Engineer: The target is a heavy-metal-associated domain-containing protein from Halobacteriovorax.

Target sequence: MKKIILLLTFLISVSIQADNTVTKDYYVKGMTCGGCILGVKVALKKAEGVQFLDQNVSVGIARIKFNEKQYNGEETDCNASRAIEKYTEYKVFLDKAHKKLACNQL

Starting nanobody, numbered sequentially along the chain: QVQLVESGGGLVQAGGSLRLSCGASGTISSFYRMGWYRQASGKQRELVASIISSGSTFYADSVKGRFTISRDNAKNTVYLQMNSLKPEDTAVYYCKATESKDVNRPYYWGQGTQVTVSS

Backbone model:
């Protein structure tokens, strides 16, 4: 009874988010320290030009969920990358192989 | 209530320069994000350049090194200096401004100004 109610509540919450969201993975080359995770989370929350619904940060990757209004393509990727790079001093990529920079601005 | 007005568009030869301005009228004290978009005939409107209140900028790849965005926060005005213009830059240029980082707050579009670059 209690577990079924929790599952229904969780499913309702997930379905509300699914229609208009964008999930982006930002790969942080050289980030191996678990203690950096909290700092990256804080840096993203304070970042200019970045607002999001949720974040899941682990070693080497920041996964960010945006609603459609919050995600402006490469501009948002660049602003998120700038915040992470400013805190960690590591470069941020759009791919796991670290071949495509998230921000390629002058 | 708030109205964005673009100016500085026109006809120019390739290699030339234009400076676009966009000012706000109405009862608003400042904007968070201001930017320029353009729409060529038959194409989707695209972001050209943006600037946030801290001065941080973004440029589309097609304009990097040729266009410069700047803002005057006291005047609520955004500028686009367009150098080394190409025929591919021909479009209607639109100013956009947002009040807040919060996406649920209002944003505004200008009516657009035509830029035509002849070969």
């Amino acid at each position: 009874m209690k577990k079924i109610i929790l599952l229904l509540t969780f499913l309702i919450s997930v379905s509300i988010q699914a229609d208009n969201t964008v999930t982006k993975d930002y790969y942080v080359k050289g980030m191996t320290c678990g203690g950096c995770i909290l700092g990256v989370k804080v840096a993203l929350k304070k970042a200019e030009g970045v607002q999001f619904l949720d974040q899941n940060v682990s070693v080497g990757i920041a996964r960010i969920k945006f609603n459609e209004k919050q995600y402006n393509g490469e501009e948002t990727d660049c602003n998120a990358s700038r915040a992470i790079e400013k805190y960690t001093e590591y470069k941020v990529f759009l791919d796991k192989a670290h071949k495509k920079l998230a921000c390629n601005q002058l | 209530q708030v109205q964005l007005v673009e100016s500085g568009g026109g006809l120019v030869q390739a290699g030339g320069s234009l400076r676009l301005s966009c000012g706000a009228s109405g009862t608003i004290s400042s904007f968070y994000r201001m930017g320029w978009y353009r729409q060529a005939s038959g194409k989707q409107r695209e972001l050209v350049a943006s600037i946030i209140s801290s001065g941080s900028t973004f440029y589309a790849d097609s304009v990097k090194g040729r266009f410069t965005i700047s803002r005057d926060n006291a005047k609520n005005t955004v500028y686009l200096q367009m150098n080394s213009l190409k025929p591919e830059d021909t479009a209607v240029y639109y100013c956009k401004a947002t009040e807040s980082k919060d996406v649920n707050r209002p944003y505004y579009w200008g009516q657009g100004t035509q830029v035509t670059v002849s070969s």

Analyst: All structures and binding effects here are computed rather than measured.

Engineer: The first mutant has S to I at position 53 and Y to F at position 59, both in CDR2. S53 has no steady target contact, and Y59's backbone hydrogen-bonds to target Q105.

Analyst: It ranks better and becomes the best design so far, so both edits carry forward. F59 keeps the backbone bond, and I53 makes no steady contact. The contacts don't explain the gain, and neither edit can be credited alone.

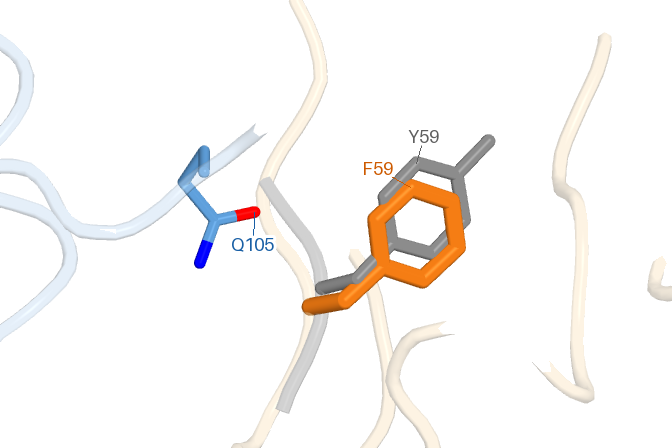
Y to F at position 59 beside target Q105, with the old side chain gray, the new one orange and target residues blue. These views use one predicted model apiece and draw its polar contacts as dashes; only those that persist from model to model count as bonds in the text.

Engineer: What about R to Y at position 33, in CDR1? The arginine forms a salt bridge with target E75.

Analyst: That is predicted to weaken binding greatly, so R33 stays. Tyrosine hydrogen-bonds to E75 and lies against it, but a neutral ring probably cannot replace a positive charge beside this carboxylate.

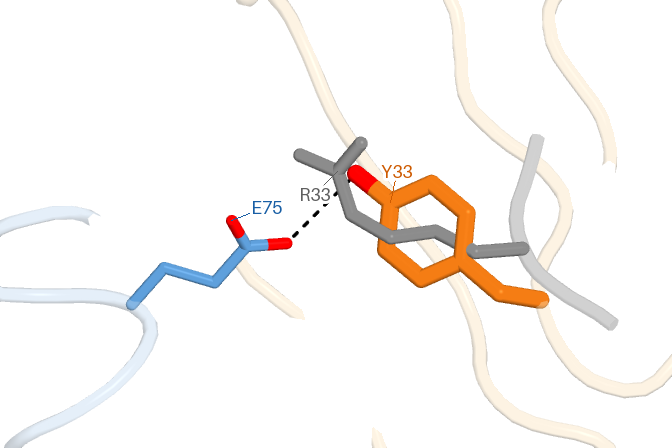
R to Y at position 33, with target E75.

Engineer: And I to Y at position 52, where CDR2 rests against target E48?

Analyst: This mutant is predicted to bind much more tightly and is now the best design so far. Y52 lies against target E48, G49 and N79 and hydrogen-bonds to E75 and N79. Binder Y32 and S54 gain contacts with E48, and binder K101 gains a bond to the target's K45 backbone. The ring likely fills the space between the E48 loop and the helix carrying E75, while its hydroxyl supplies polar bonds that isoleucine cannot.

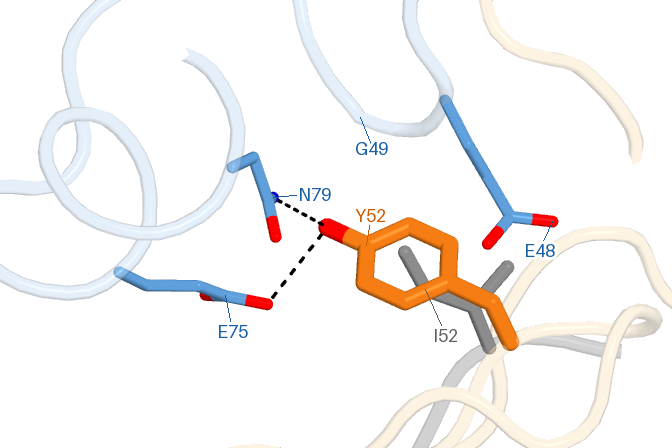
I to Y at position 52, with target E48, G49, E75 and N79.

Engineer: Suppose that tyrosine, which touches target E48, G49, E75 and N79, changes again: Y to Q at position 52.

Analyst: It ranks far worse, and Y52 is kept. Glutamine touches only E48, and a bond from binder D102 to target Q51 disappears. Polarity alone seems insufficient without the ring's reach and rigidity.

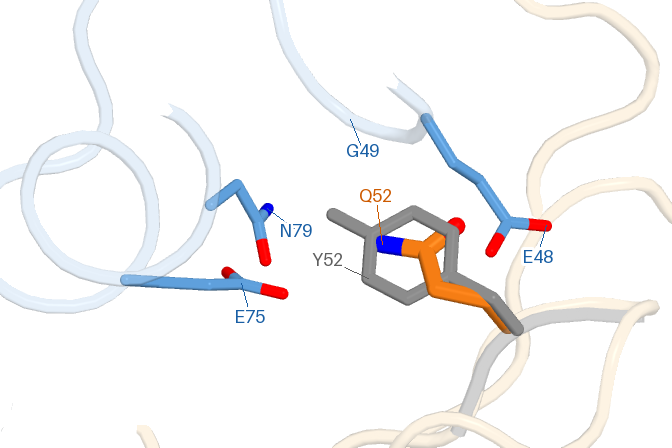
Y to Q at position 52, with target E48, G49, E75 and N79.

Engineer: Take Y to H at position 32 with S to G at position 54. Y32, in CDR1, leans on target E48 and bonds to the G49 backbone. S54 bonds to E48 through both backbone and side chain.

Analyst: The calculation strongly disfavors the pair, and the nanobody docks differently. H32 meets target N72 and the E75 backbone, while G54 bonds to E75. Losing the hold on the E48 loop may let the binder shift, though the edits aren't separated here.

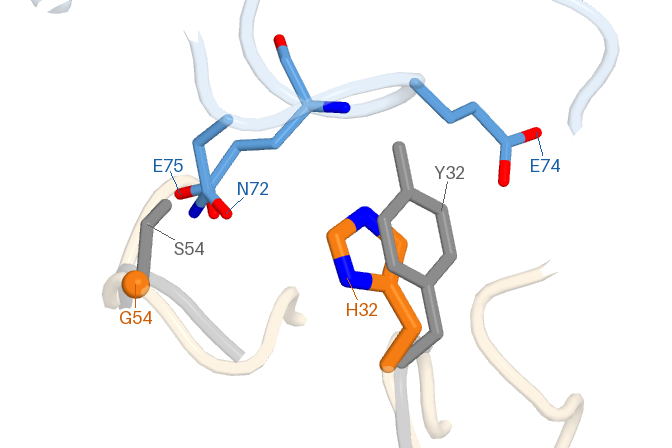
Y to H at position 32 and S to G at position 54 near target N72, E74 and E75, with the old binder laid onto the new pose.

Engineer: How about S to T at position 56 and K to Y at position 101? S56 hydrogen-bonds to target R82, and K101, in CDR3, to the target backbone at K45, A47 and V50.

Analyst: Predicted binding is much weaker. T56 bonds to E48 and merely rests against R82. Y101 touches V50 and Q51 but keeps only the V50 bond, and binder S54's backbone and D102 also lose bonds. Tyrosine probably cannot engage several backbone carbonyls as lysine's charged tip can, although T56 may share the blame.

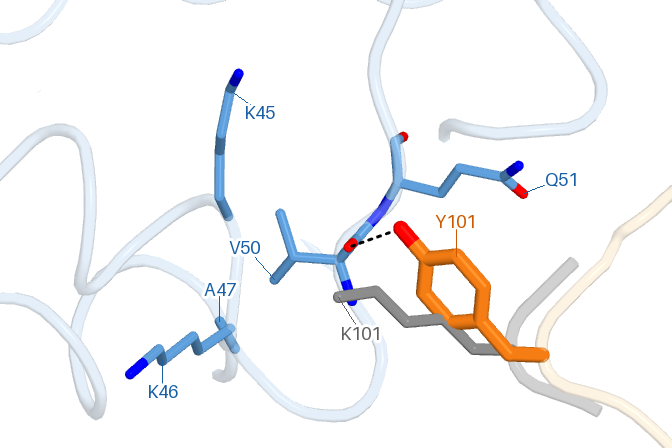
K to Y at position 101, with target K45, K46, A47, V50 and Q51.

Engineer: Next is Y to W at position 52 with V to L at position 103. Y52 links the target's E48 loop to E75 and N79. V103, in CDR3, touches target Q51, K69 and Q70, and its backbone bonds to Q51.

Analyst: This ranks far worse, with no reliable docking from which to read contacts. Tryptophan is bulkier and lacks the hydroxyl, and leucine is longer than valine, so either might spoil the fit.

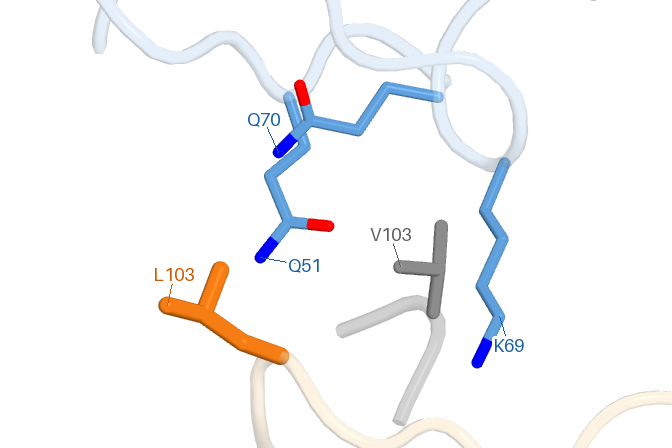
V to L at position 103 near target Q51, K69 and Q70, with the mutant laid onto the earlier design's pose.

Engineer: What does F to I at position 58 do? This CDR2 ring sits against target E74, E75, C78 and Q105.

Analyst: It is predicted to weaken binding. Isoleucine keeps the other contacts but misses E74, and binder framework residue L47 loses touch with E75. A broad, flat ring likely covers this surface better than a smaller branched chain.

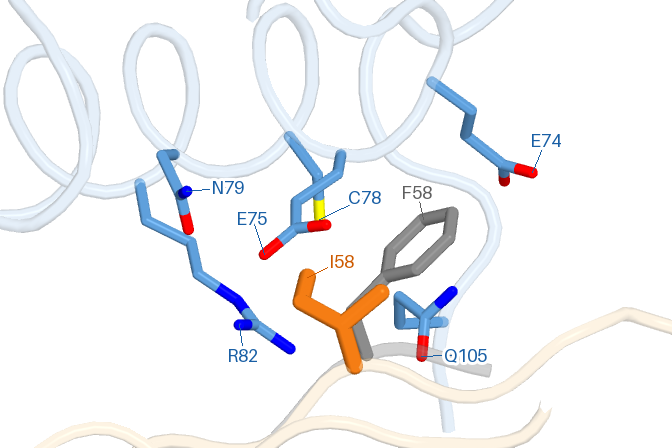
F to I at position 58, with target E74, E75, C78 and Q105.

Engineer: Consider T to I at position 57 with K to R at position 101. T57's backbone bonds to target R82, and K101 bonds to the target backbone at K45, A47 and V50.

Analyst: The ranking is about the same, so the best design so far stands. All those bonds survive. Position 57 probably tolerates the change because it uses its backbone, and arginine, like lysine, offers a long, positive hydrogen-bond donor.

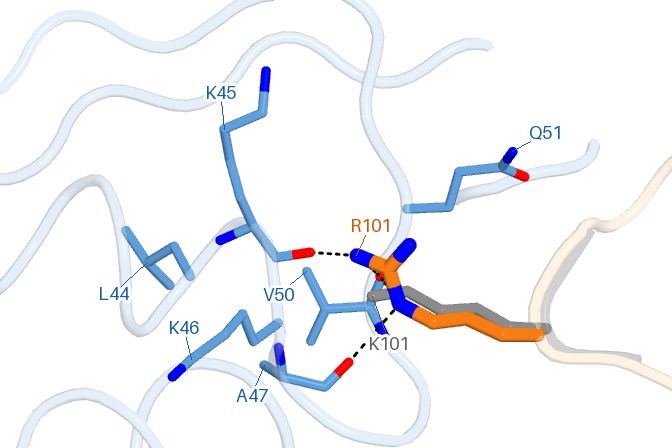
K to R at position 101, with target K45, A47, V50 and Q51.

Engineer: Now Y to I at position 52, the starting residue, with S to N at position 54. Y52 reaches target E48, G49, E75 and N79, and S54 hydrogen-bonds to E48.

Analyst: The mutant is predicted to bind far more weakly. I52 and N54 each touch only E48, without hydrogen bonds. Binder K101 gains contact with Q51 but loses its K45 bond, binder Y32 leaves E48, and binder S56 releases R82. Giving up tyrosine's earlier gain plausibly explains much of this.

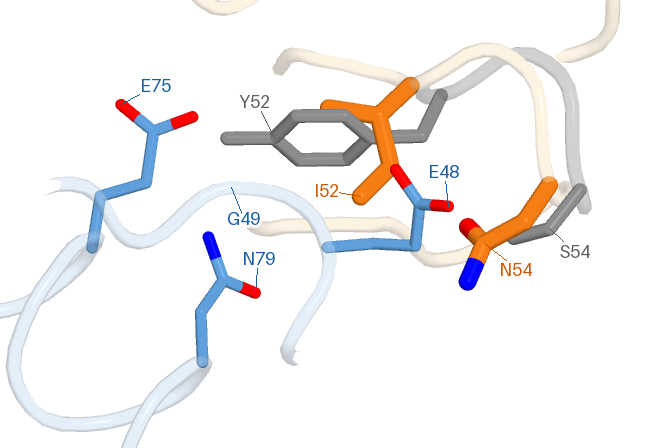
Y to I at position 52 and S to N at position 54, with target E48, G49, E75 and N79.

Engineer: And Y to L at position 52 with F to Y at position 58? Y52 spans target E48, G49, E75 and N79, while F58 covers E74, E75, C78 and Q105.

Analyst: They are heavily disfavored by the calculation. Y58 keeps the ring's contacts and adds a hydrogen bond to E74, but L52 touches only E48, and binder D102 loses its Q51 bond. Leucine is the likelier cause, since it resembles isoleucine and glutamine in contacts. Y58's own effect remains unknown.

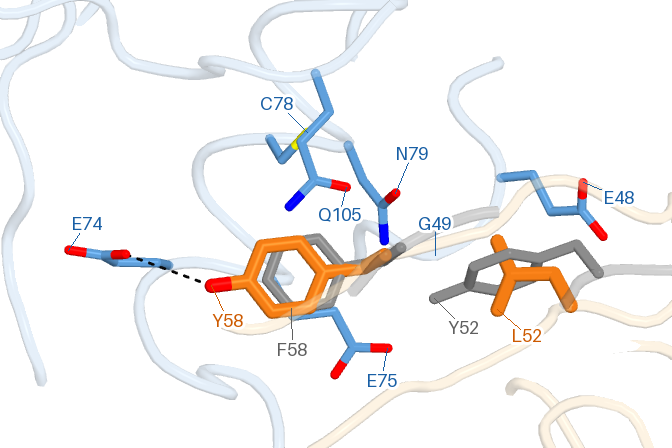
Y to L at position 52 and F to Y at position 58, with target E48, G49, E74, E75, C78, N79 and Q105.

Engineer: What of I to N at position 53 and S to N at position 54? I53 only grazes target E48, while S54 hydrogen-bonds to it.

Analyst: Together they rank much worse. N53 still just brushes E48, N54 rests on it without bonding, and binder D102's bond to Q51 goes. Asparagine may place its donors poorly for this glutamate, though position 53 could contribute too.

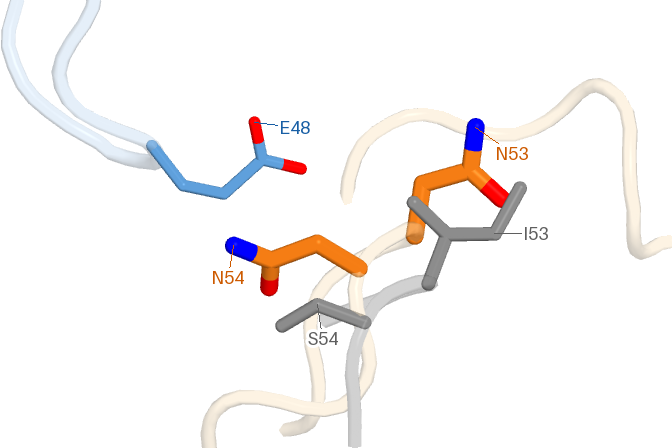
I to N at position 53 and S to N at position 54, with target E48.

Engineer: What happens with S to H at position 54 alone, given serine's backbone and side-chain bonds to target E48?

Analyst: The calculation disfavors it. Histidine keeps both kinds of bond and adds packing against E48. However, binder S56 switches from R82 to E48, and binder D102 releases Q51. The larger side chain may nudge its neighbors out of place.

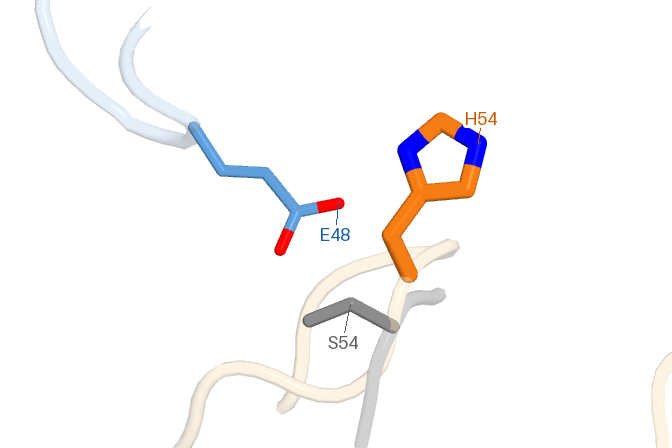
S to H at position 54, with target E48.

Engineer: And S to P at position 54, replacing the same partner of target E48?

Analyst: Predicted binding weakens sharply. Proline hardly reaches E48, binder S56 again trades R82 for E48, and binder Y32 and D102 lose contacts. With neither a hydroxyl nor a backbone NH, proline cannot donate serine's bonds, which is the likely problem.

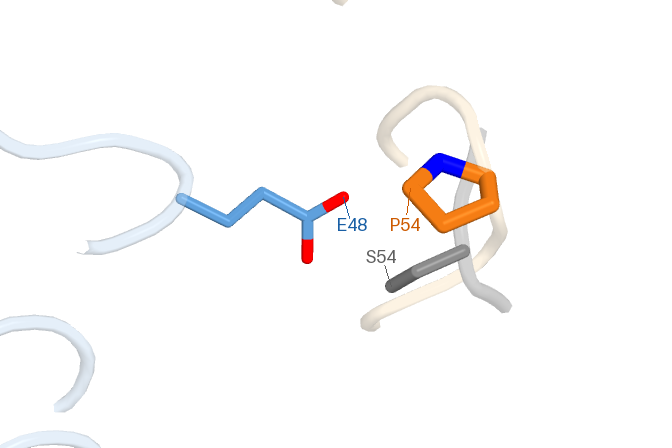
S to P at position 54, with target E48.

Engineer: In CDR3, take D to E at position 102. The aspartate hydrogen-bonds to target Q51.

Analyst: It ranks worse. Glutamate still bonds to Q51, but the backbone of binder V103 no longer does. The charge is unchanged, so the extra length probably shifts the loop.

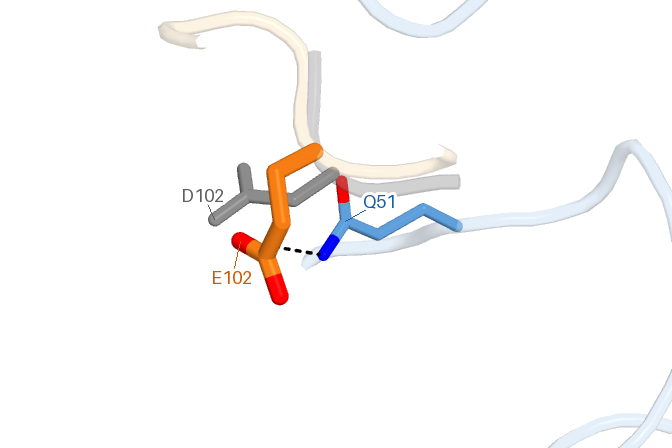
D to E at position 102, with target Q51.

Engineer: How about F to L at position 59 with V to S at position 103? F59's backbone bonds to target Q105, and V103 contacts Q51, K69 and Q70.

Analyst: The mutant is predicted to bind much more weakly, in a different pose where neither new residue holds a steady contact. Serine offers less nonpolar surface than valine, and leucine might support CDR2 differently, but their effects can't be separated.

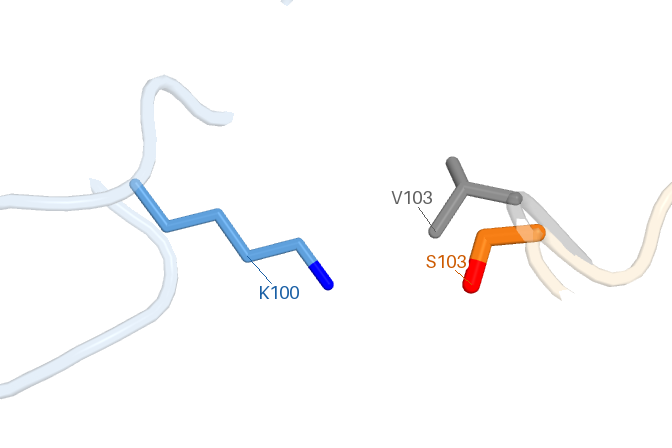
V to S at position 103 with target K100, the old binder laid onto the new pose.

Engineer: What about Y to H at position 32 by itself? The tyrosine lies against target E48 and bonds to the G49 backbone.

Analyst: It ranks far worse, and no dependable pose emerges. So this edit is damaging in the calculation even with binder S54 intact. Histidine may be too short to reproduce tyrosine's hold on the loop.

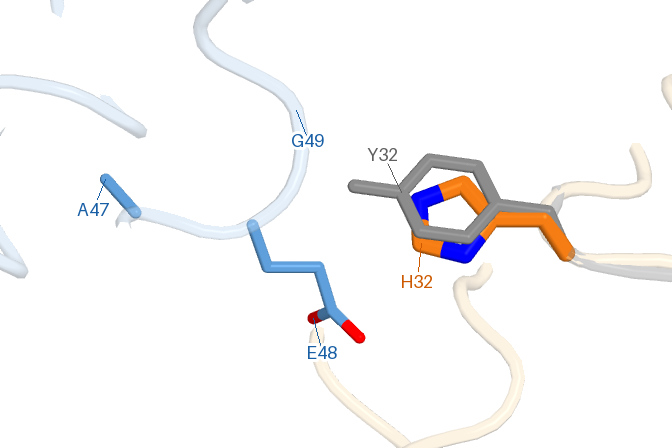
Y to H at position 32 near target A47, E48 and G49, with the mutant laid onto the earlier design's pose.

Engineer: Take S to R at position 50 with Y to N at position 52. Both CDR2 residues hydrogen-bond to target E75, and Y52 also meets E48, G49 and N79.

Analyst: The pair is strongly disfavored, and its placement is too uncertain to assign contacts. Arginine could complement E75's charge but may not fit in serine's space, while asparagine probably lacks tyrosine's reach.

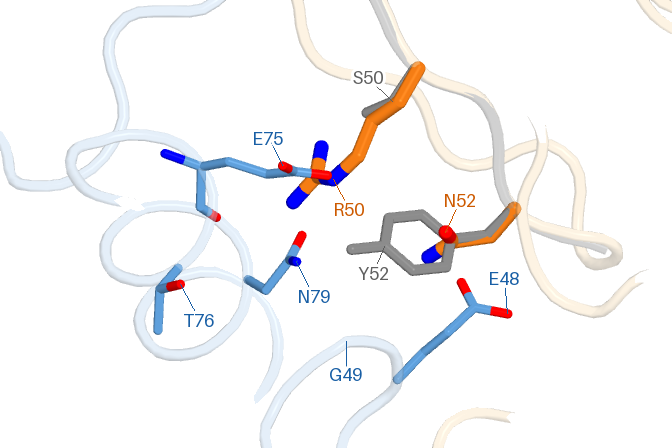
S to R at position 50 and Y to N at position 52 near target E48, G49, E75 and N79, with the mutant laid onto the earlier design's pose.

Engineer: And S to G at position 50 with S to E at position 56? These serines bond to target E75 and R82, respectively.

Analyst: They are predicted to weaken binding greatly, again without a trustworthy pose. Glycine removes the hydroxyl facing E75. Glutamate might pair with R82, but could also be repelled by nearby target E48. Either edit could be responsible.

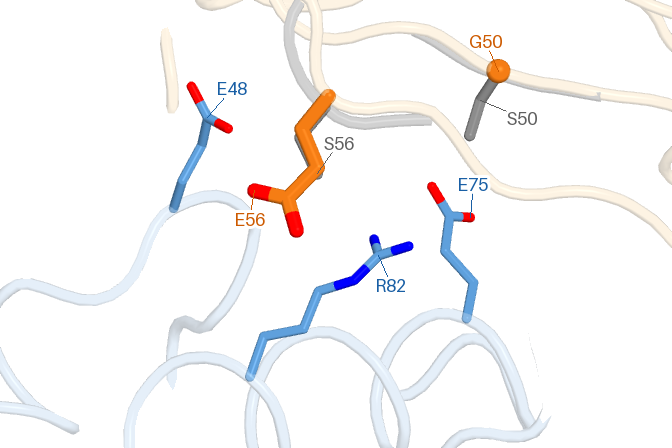
S to G at position 50 and S to E at position 56 near target E48, E75 and R82, with the mutant laid onto the earlier design's pose.

Engineer: Which design is best overall?

Analyst: The one with I to Y at position 52, S to I at position 53 and Y to F at position 59. It ranks far better than the start, and its interface is confidently predicted.

Final sequence: QVQLVESGGGLVQAGGSLRLSCGASGTISSFYRMGWYRQASGKQRELVASIYISGSTFFADSVKGRFTISRDNAKNTVYLQMNSLKPEDTAVYYCKATESKDVNRPYYWGQGTQVTVSS

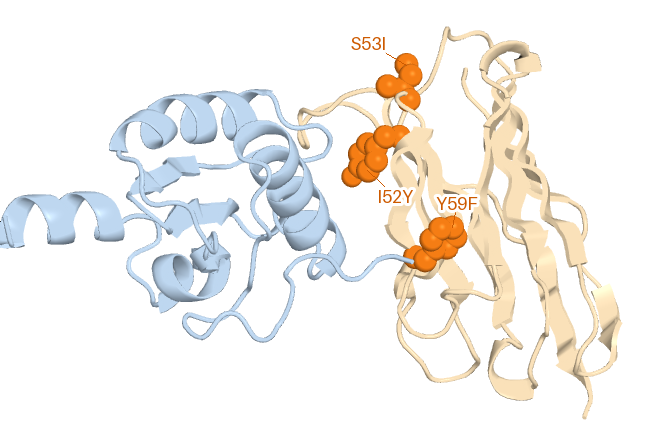
The whole final complex, with the target pale blue, the binder pale orange and side chains that differ from the start as orange spheres.

Engineer: What does this target want from a binder?

Analyst: The predictions favor tyrosine at binder position 52, linking the target's E48 loop to E75 and N79. Around target E75, they favor a positive R33 and an aromatic ring at 58, with S50 adding a hydrogen bond. At the E48 loop, they favor Y32 and a small donor, serine, at 54. In CDR3, they favor lysine or arginine at 101 for the target's backbone carbonyls, and the short D102 beside target Q51. Binder S56 and V103 also make contacts, though the evidence for them comes only from paired edits. Positions 57 and 59 bond through their backbones and appear to allow some variation.

The calculations argue against neutralizing 33, replacing the rings at 32, 52 or 58 with smaller side chains, putting bulk or proline at 54, and lengthening 102. They also suggest that an added contact is no gain if it displaces bonds nearby.